Client: The target is a bacterial aminotransferase: MILCNPSNPSGKVFSRAELQIIADFAIKYDTFVITDEVYEHIVYEPYEHVYFASLPGVADRTISCSSLSKTYSITGWRLGYAIAPPHITENIRKVHDFLTVGAAAPLQEAAVTALNFGDDYYRDLQAHYAAKRDFFLQGLKKLGLKHTVPQGAYYVMVDISEFGVTDDLKFCEWLAQEIGVAAVPCSSFFKNNVNHLIRFHFAKNIETLAEALKRLERLQSVSRPKW

The starting nanobody is: EVQLLESGGGEVQPGGSLRLSCAASGFTNDNLDDSWYRQAPGKQREWVSVISYKGHTYYAESVKGRFTISRDNAKNTLYLQMSSLRAEDTAVYYCAKFDDDDDGDPPIYWGQGTLVTVKP

Computed backbone of the complex, before any changes:
Amino acid sequence: MILCNPSNPSGKVFSRAELQIIADFAIKYDTFVITDEVYEHIVYEPYEHVYFASLPGVADRTISCSSLSKTYSITGWRLGYAIAPPHITENIRKVHDFLTVGAAAPLQEAAVTALNFGDDYYRDLQAHYAAKRDFFLQGLKKLGLKHTVPQGAYYVMVDISEFGVTDDLKFCEWLAQEIGVAAVPCSSFFKNNVNHLIRFHFAKNIETLAEALKRLERLQSVSRPKW
Amino acid sequence: EVQLLESGGGEVQPGGSLRLSCAASGFTNDNLDDSWYRQAPGKQREWVSVISYKGHTYYAESVKGRFTISRDNAKNTLYLQMSSLRAEDTAVYYCAKFDDDDDGDPPIYWGQGTLVTVKP
């Protein structure tokens, strides 16, 4: 089982009660859980990040994955870590040594680095992304676009149904070519045919977000895009 | 050493005005964005306004039309002119400088804060 929390592309932050449902399922069916928690420090009020491995009875079946790239702005370093029981970490190391060249930082050093950062750093990071979220959502609302309100991470989904199209990939290609704004078709994230959603991210400087919103103004004159 | 020092906080009646200042020293990079944040008791710090290194201004919806951000580069000073103040504007106000990097995670420099209290 793979769990992304906080979630890309939705920006959902799972409550303890919701995670407990998943934990009970994993215990009942004796299932391993791999969590992707790379956005653990990008969570907006009133939400808080709950670590899945901290729930009763699942530590021995949980592989917690995270990255330093999102929290510390070092994406080009490809630095991440996994926390799991010793018998699982031994097998992870075997697979990792086969698939990758160039070592990720040791898990213990990454944990020590994270523990040495004060609460001020994480509070400031949250405030920074909350500012960008609020600015971008304010702009989307003024344009009359139906959108999600992310609880964490830095993604927003926009509903394109009003344009009378059901091909999110072609809409994103048209948007890039004709409007000049990049988005990701959400059909790439879902098993079922979810073709009416596109994803923007707001981890950009304010000038870039403002320019994107200015270009998106042209959508107000479009009832059905042509491709 | 980099420092940000806020001033101009105090008590004011509803509908009143205040001007906040933030004196910057030790910065050698002039490609930084300047911003104001505020933190009400029991809440997370929230964005108020930003002036980009290019000089464009942006505001949170809750303060748009009431607050004006400005910058005097000759004095290395950031300002927030607040008018039509309301009880919900009561907070500690912080100035911040950050690099406007497209990776979205710049170093953030903060002042110590100045208290604004809007009394009923």

Consultant: All structures and binding effects here are predicted rather than measured, and may be mistaken.

Client: Numbering each chain sequentially, what does Tyr58Ile/Tyr59His in the binder's CDR2 do?

Consultant: It gives a predicted loss. In the parent sequence, Tyr58 lies against target Phe135, Ile206 and Ala210 and hydrogen-bonds to target Glu207, while the binder's Tyr59 makes a backbone hydrogen bond to target Gln138. The mutant cannot be placed reliably, but isoleucine plausibly lacks the reach and hydroxyl this site suits.

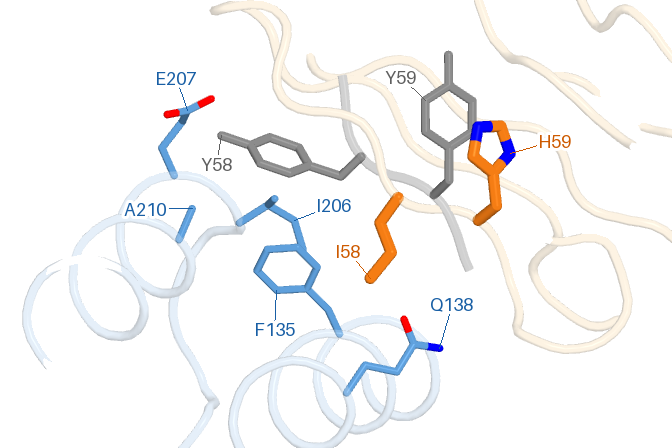
Tyr58Ile/Tyr59His near target Phe135, Gln138 and Glu207, with old side chains gray, new ones orange and target residues blue. Throughout, dashed lines are the polar contacts of just the one model drawn; the text follows the consensus of the predictions, so the two can differ.

Client: What about Pro106Trp/Ile108Arg in CDR3?

Consultant: The predicted loss is large. Both original residues rest on target His128, and Ile108 also meets target Asp124. No dependable pose emerges, so it is only a guess that the bulkier replacements crowd this helix.

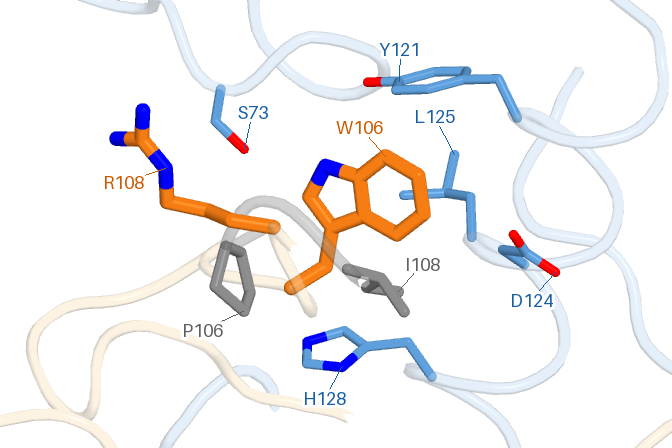
Pro106Trp/Ile108Arg beside target Asp124 and His128.

Client: And Ser52Phe/Asp102Ile?

Consultant: Another large predicted loss, with the binding mode unresolved. Ser52 in CDR2 hydrogen-bonds to target Glu207, whereas Asp102 in CDR3 only grazes target residues 203 to 205. Phenylalanine cannot supply serine's bond, making it the likelier culprit.

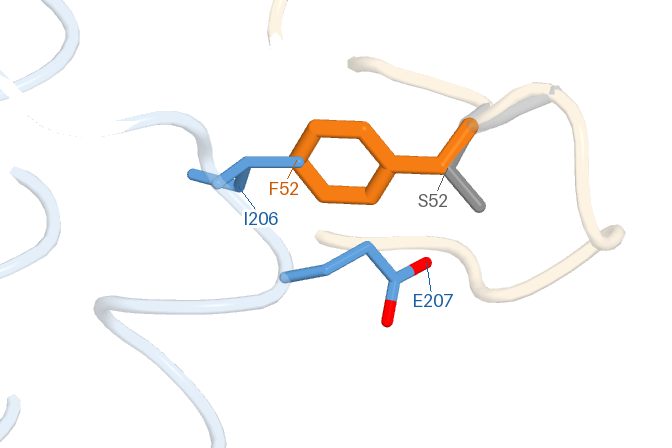
Ser52Phe, overlaid on the parent's pose, near target Ile206 and Glu207.

Client: How does Asp105Pro/Ile108Leu fare?

Consultant: It brings a predicted gain and becomes the parent sequence. Asp105 in CDR3 has a backbone hydrogen bond to target Ser73, while proline merely brushes target Ser73 and Tyr121. Leu108 stays against target Asp124 but loses target His128. These sparser contacts don't explain the gain, though proline may hold the loop in a useful shape.

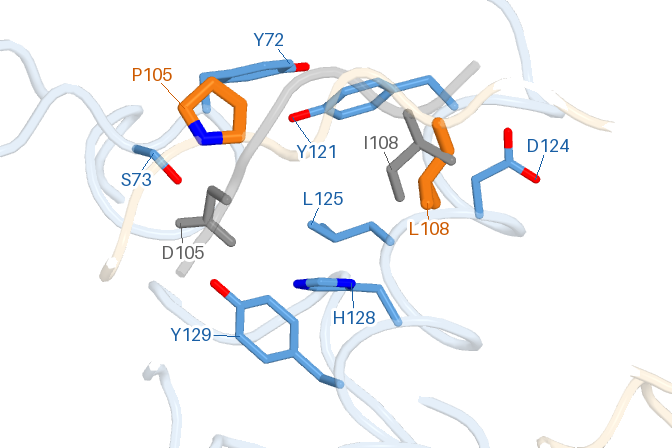
Asp105Pro/Ile108Leu with target Ser73, Tyr121, Asp124 and His128.

Client: What happens with Tyr58Arg/Pro105Val?

Consultant: This mutant shows a large predicted loss and has no reliable placement. Arginine might pair with target Glu207, but probably replaces tyrosine's ring poorly against target Phe135 and Ile206. Valine also removes proline's constraint on CDR3.

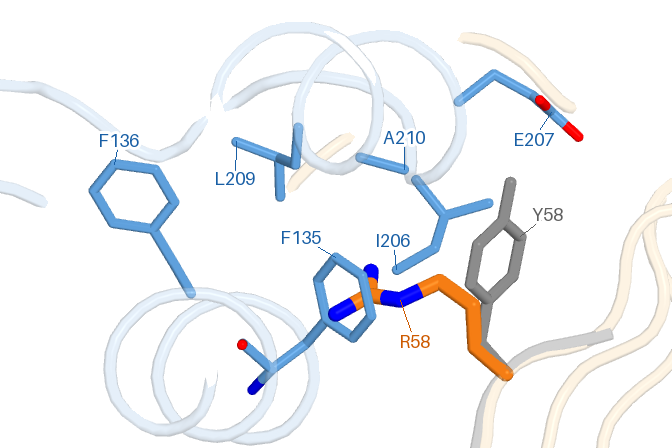
Tyr58Arg, overlaid on the parent's pose, near target Phe135, Ile206 and Glu207.

Client: And Ser52Arg/Tyr58Glu/Asp100Gly?

Consultant: A large loss is predicted. The edits remove two hydroxyls that bond to target Glu207, plus the CDR3 side chain lying against target Asn205. The new contacts are uncertain, but glutamate at 58 would put negative charge beside both Glu207 and a hydrophobic patch.

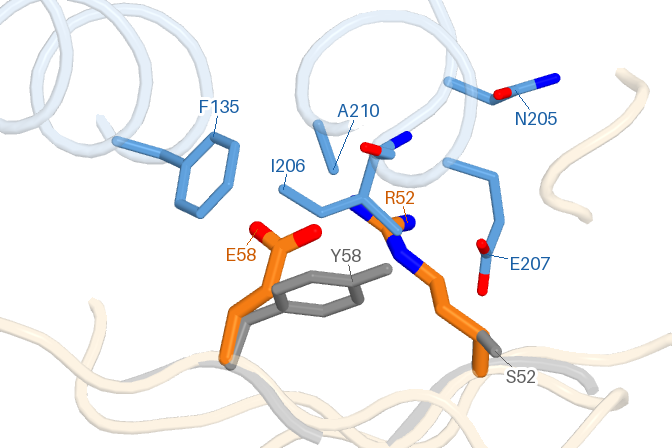
Ser52Arg/Tyr58Glu, overlaid on the parent's pose, near target Phe135, Asn205 and Glu207.

Client: What does Lys54Asn/Tyr58Leu/Asp103Val do?

Consultant: It causes a large predicted loss, leaving no trustworthy pose. In the parent sequence, Lys54 skims target Glu207 and Asp103 makes a backbone hydrogen bond to target Ser73. Leucine keeps position 58 hydrophobic, which may be insufficient without the ring and hydroxyl, although the other edits could contribute.

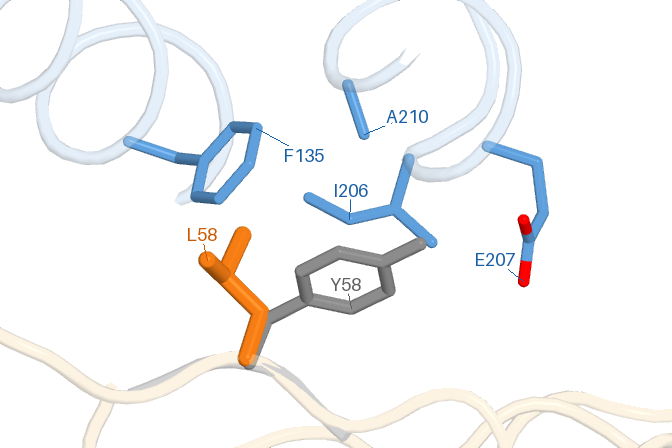
Tyr58Leu, overlaid on the parent's pose, near target Phe135, Ile206 and Ala210.

Client: How about Tyr58Lys/Asp103Met/Leu108Lys?

Consultant: Here too the predicted loss is large. Lysines replace the ring on target Phe135 and the leucine on target Asp124, and methionine replaces the aspartate by target Ser73. Burying a charge at 58 could be costly, but the model is too uncertain to show that.

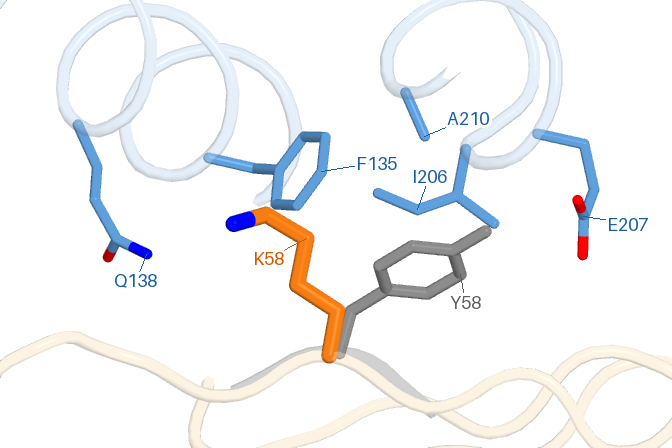
Tyr58Lys, overlaid on the parent's pose, near target Phe135, Ile206 and Glu207.

Client: What comes of His56Asn/Pro105Ile?

Consultant: A predicted loss. Asn56 in CDR2 preserves histidine's hydrogen bond to target Glu207. Ile105 gains a backbone bond to target Ser73 and settles against target Leu125 and Tyr129. Elsewhere, binder Glu61 forms a salt bridge with target Lys142 and binder Asp100 a backbone bond with target Asn205, but Tyr58 loses its bond to target Glu207. Losing that bond, or proline's rigidity, may outweigh the additions.

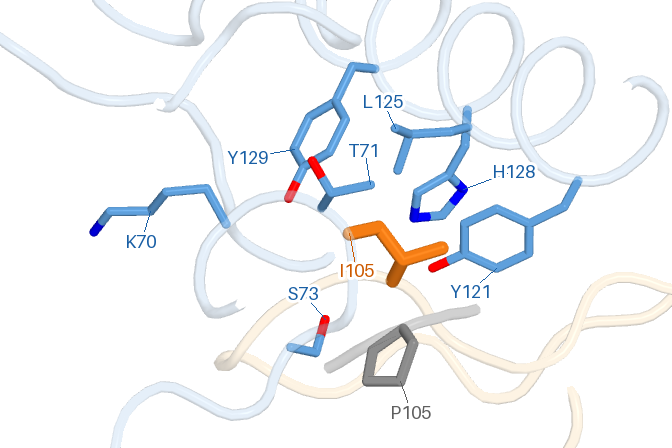
Pro105Ile beside target Ser73, Leu125 and Tyr129.

Client: And Asp30Pro/Pro107Lys?

Consultant: This is a predicted gain, and both edits carry forward. Neither position 30 in CDR1 nor 107 in CDR3 touches the target consistently, before or after, and binder Tyr58 actually loses its contact with target Glu207. The contacts offer no explanation; loop shape or reduced negative charge might matter.

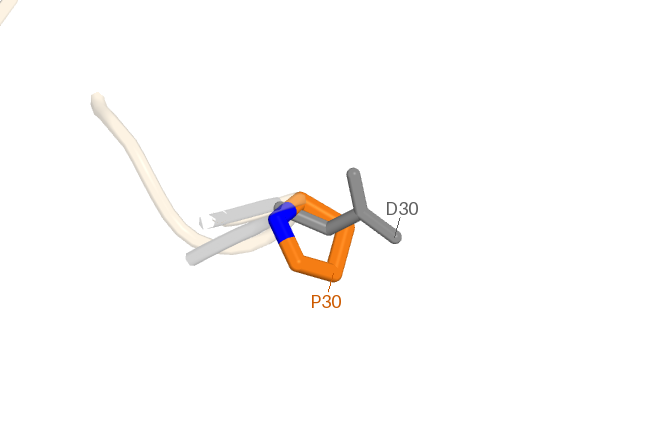
Asp30Pro, with no target residue near enough to draw.

Client: What about His56Asn/Asp99Arg?

Consultant: Predicted binding is essentially unchanged, so the parent sequence stays. Asparagine, like histidine, can donate a hydrogen bond, and it keeps the one to target Glu207. Position 99 in CDR3 makes no lasting contact with either charge. Binder Glu61 loses its packing against target Gln138.

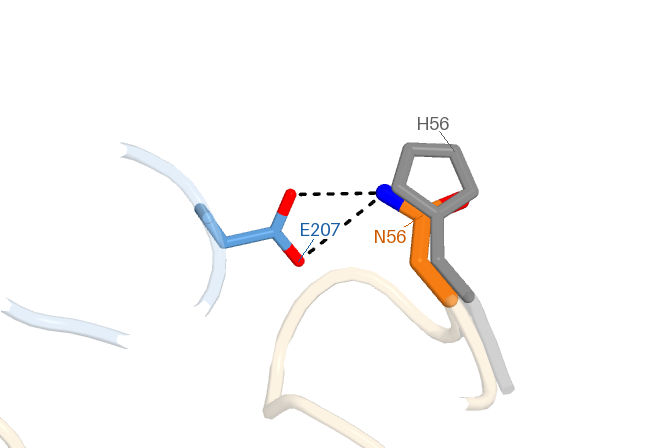
His56Asn beside target Glu207.

Client: How does Phe98Ser/Asp101Gly compare?

Consultant: It is predicted to be about neutral and is not kept. Serine gives up phenylalanine's contact with target His128, while Gly101 comes lightly against target Lys204 and Asn205, where aspartate had no stable contact. Binder Pro105 picks up target Tyr72. The Phe98 contact seems dispensable, or is compensated.

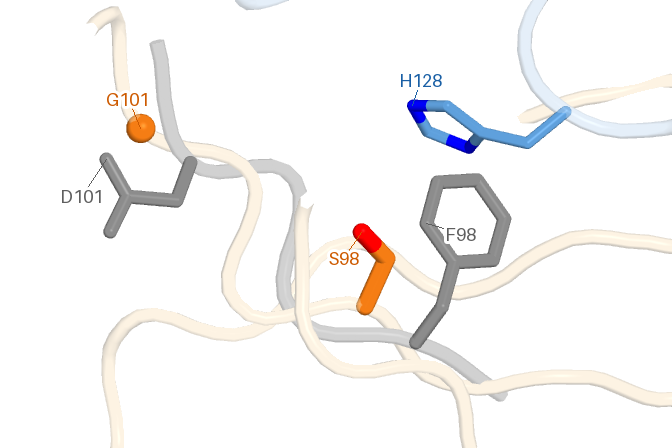
Phe98Ser/Asp101Gly with target His128.

Client: And Leu32Pro/His56Asn/Asp99Arg?

Consultant: A predicted gain makes this the parent sequence. Since the other two edits were neutral together, Leu32Pro appears to make the difference in their company. Positions 32 and 99 stay off the target, and Asn56 retains the bond to target Glu207. Binder Tyr53 now leans on that glutamate and Tyr58 regains its packing and hydrogen bond there, while binder Phe98 leaves target His128. Proline in CDR1 may help position neighboring CDR2.

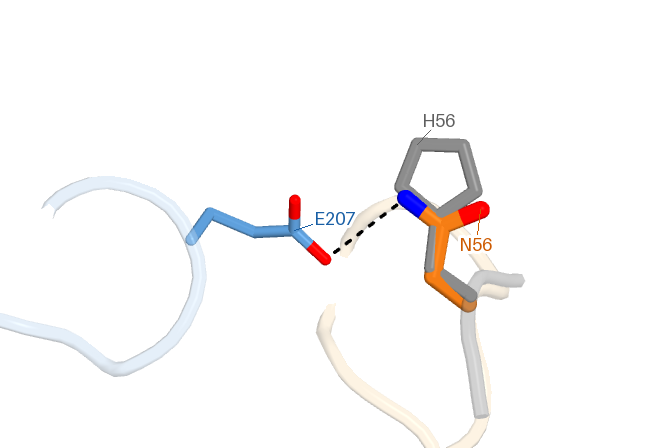
His56Asn and target Glu207.

Client: What does Tyr58Ala/Leu108Tyr do?

Consultant: It produces a large predicted loss. Ala58 reaches only target Phe135, giving up target Ile206, Glu207 and Ala210. Tyr108 presses on target Asp124 and His128, which leucine now only grazes, but the pose shifts. Despite some new packing elsewhere, framework Gln44 loses its bonds to target Glu45 and Gln126, and framework Trp47 slides from target Phe135 to Asp134. This suggests Tyr58 anchors the orientation.

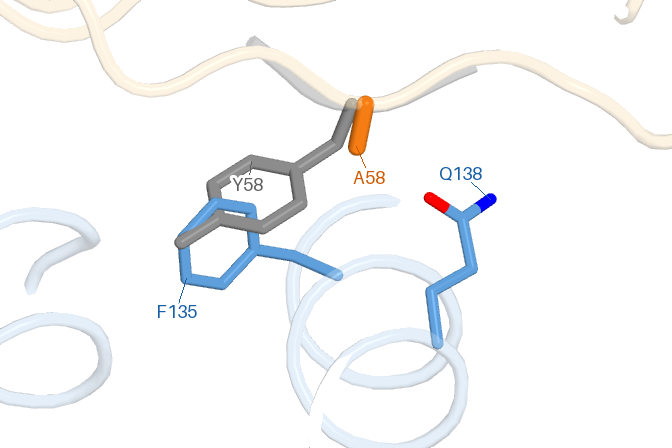
Tyr58Ala near target Phe135 and Gln138, with the old binder overlaid on the new pose.

Client: What about Tyr58Met/Asp103Thr/Pro106Lys?

Consultant: The prediction is a large loss, without a credible pose. Methionine lacks the ring and hydroxyl serving target Phe135 and Glu207, and lysine replaces the proline resting on target His128. Binder Asp103 has no persistent contact in this parent sequence, so it is the weaker suspect.

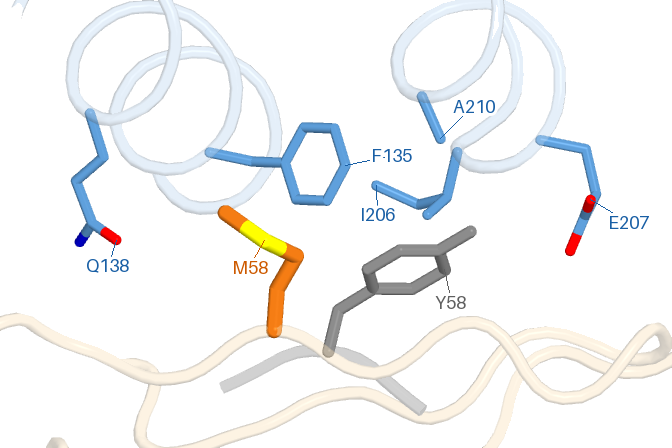
Tyr58Met near target Phe135, Ile206 and Glu207.

Client: And Asn56His/Pro105Gly?

Consultant: That mutant suffers a large predicted loss. His56 still bonds to target Glu207, while Gly105 trades proline's packing on target Leu125 for a backbone bond to target Ser73. Binder Phe98 returns to target His128, but Gln44 loses its bond to target Gln126 and Tyr58 its packing on target Glu207. Glycine's flexibility is the likelier cause, consistent with every mutant that replaces Pro105 losing ground.

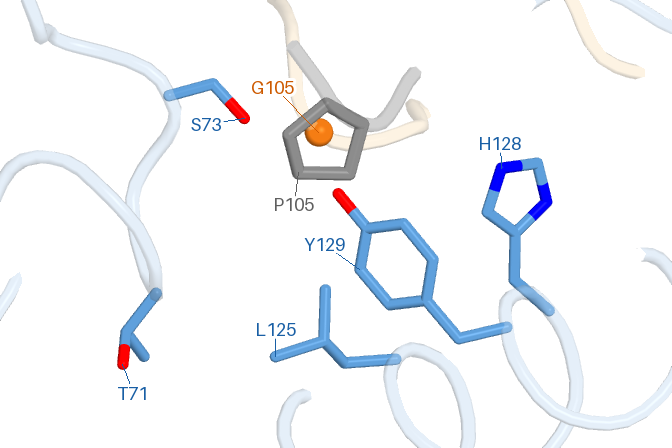
Pro105Gly beside target Ser73, Leu125 and Tyr129.

Client: Which design is best overall?

Consultant: The one carrying Asp30Pro/Leu32Pro/His56Asn/Asp99Arg/Asp105Pro/Pro107Lys/Ile108Leu, a large predicted gain over the start with a confidently modelled interface: EVQLLESGGGEVQPGGSLRLSCAASGFTNPNPDDSWYRQAPGKQREWVSVISYKGNTYYAESVKGRFTISRDNAKNTLYLQMSSLRAEDTAVYYCAKFRDDDDGPPKLYWGQGTLVTVKP

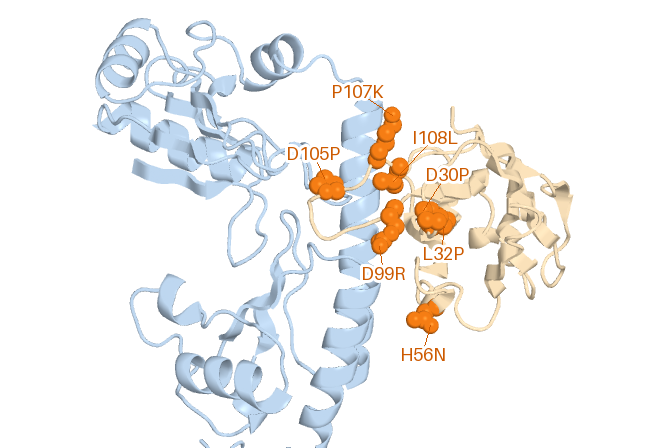
The final complex, with the target pale blue, the binder pale orange and side chains that differ from the start as orange spheres.

Client: So what does this target want from a binder?

Consultant: The predictions favor tyrosine at 58, with its ring on target Phe135, Ile206 and Ala210 and its hydroxyl toward target Glu207. They favor further hydrogen-bond donors around that glutamate: serine at 52, and asparagine or histidine at 56.

In CDR3, they favor prolines at 105 and 106 against target Leu125 and His128. In the best model, binder Asp100 forms a salt bridge with target Lys132 and Asp102 bonds to target Asn205. Framework Gln44, Trp47 and Trp110, never varied, engage target Gln126, Phe135 and Asp124 respectively. Away from the interface, proline at 32, and perhaps 30, seems helpful.

The predictions argue against replacing Tyr58, putting bulky residues at 52, or giving up Pro105 or Pro106, even for extra contacts. Those edits always came with others, so their individual costs remain inferred.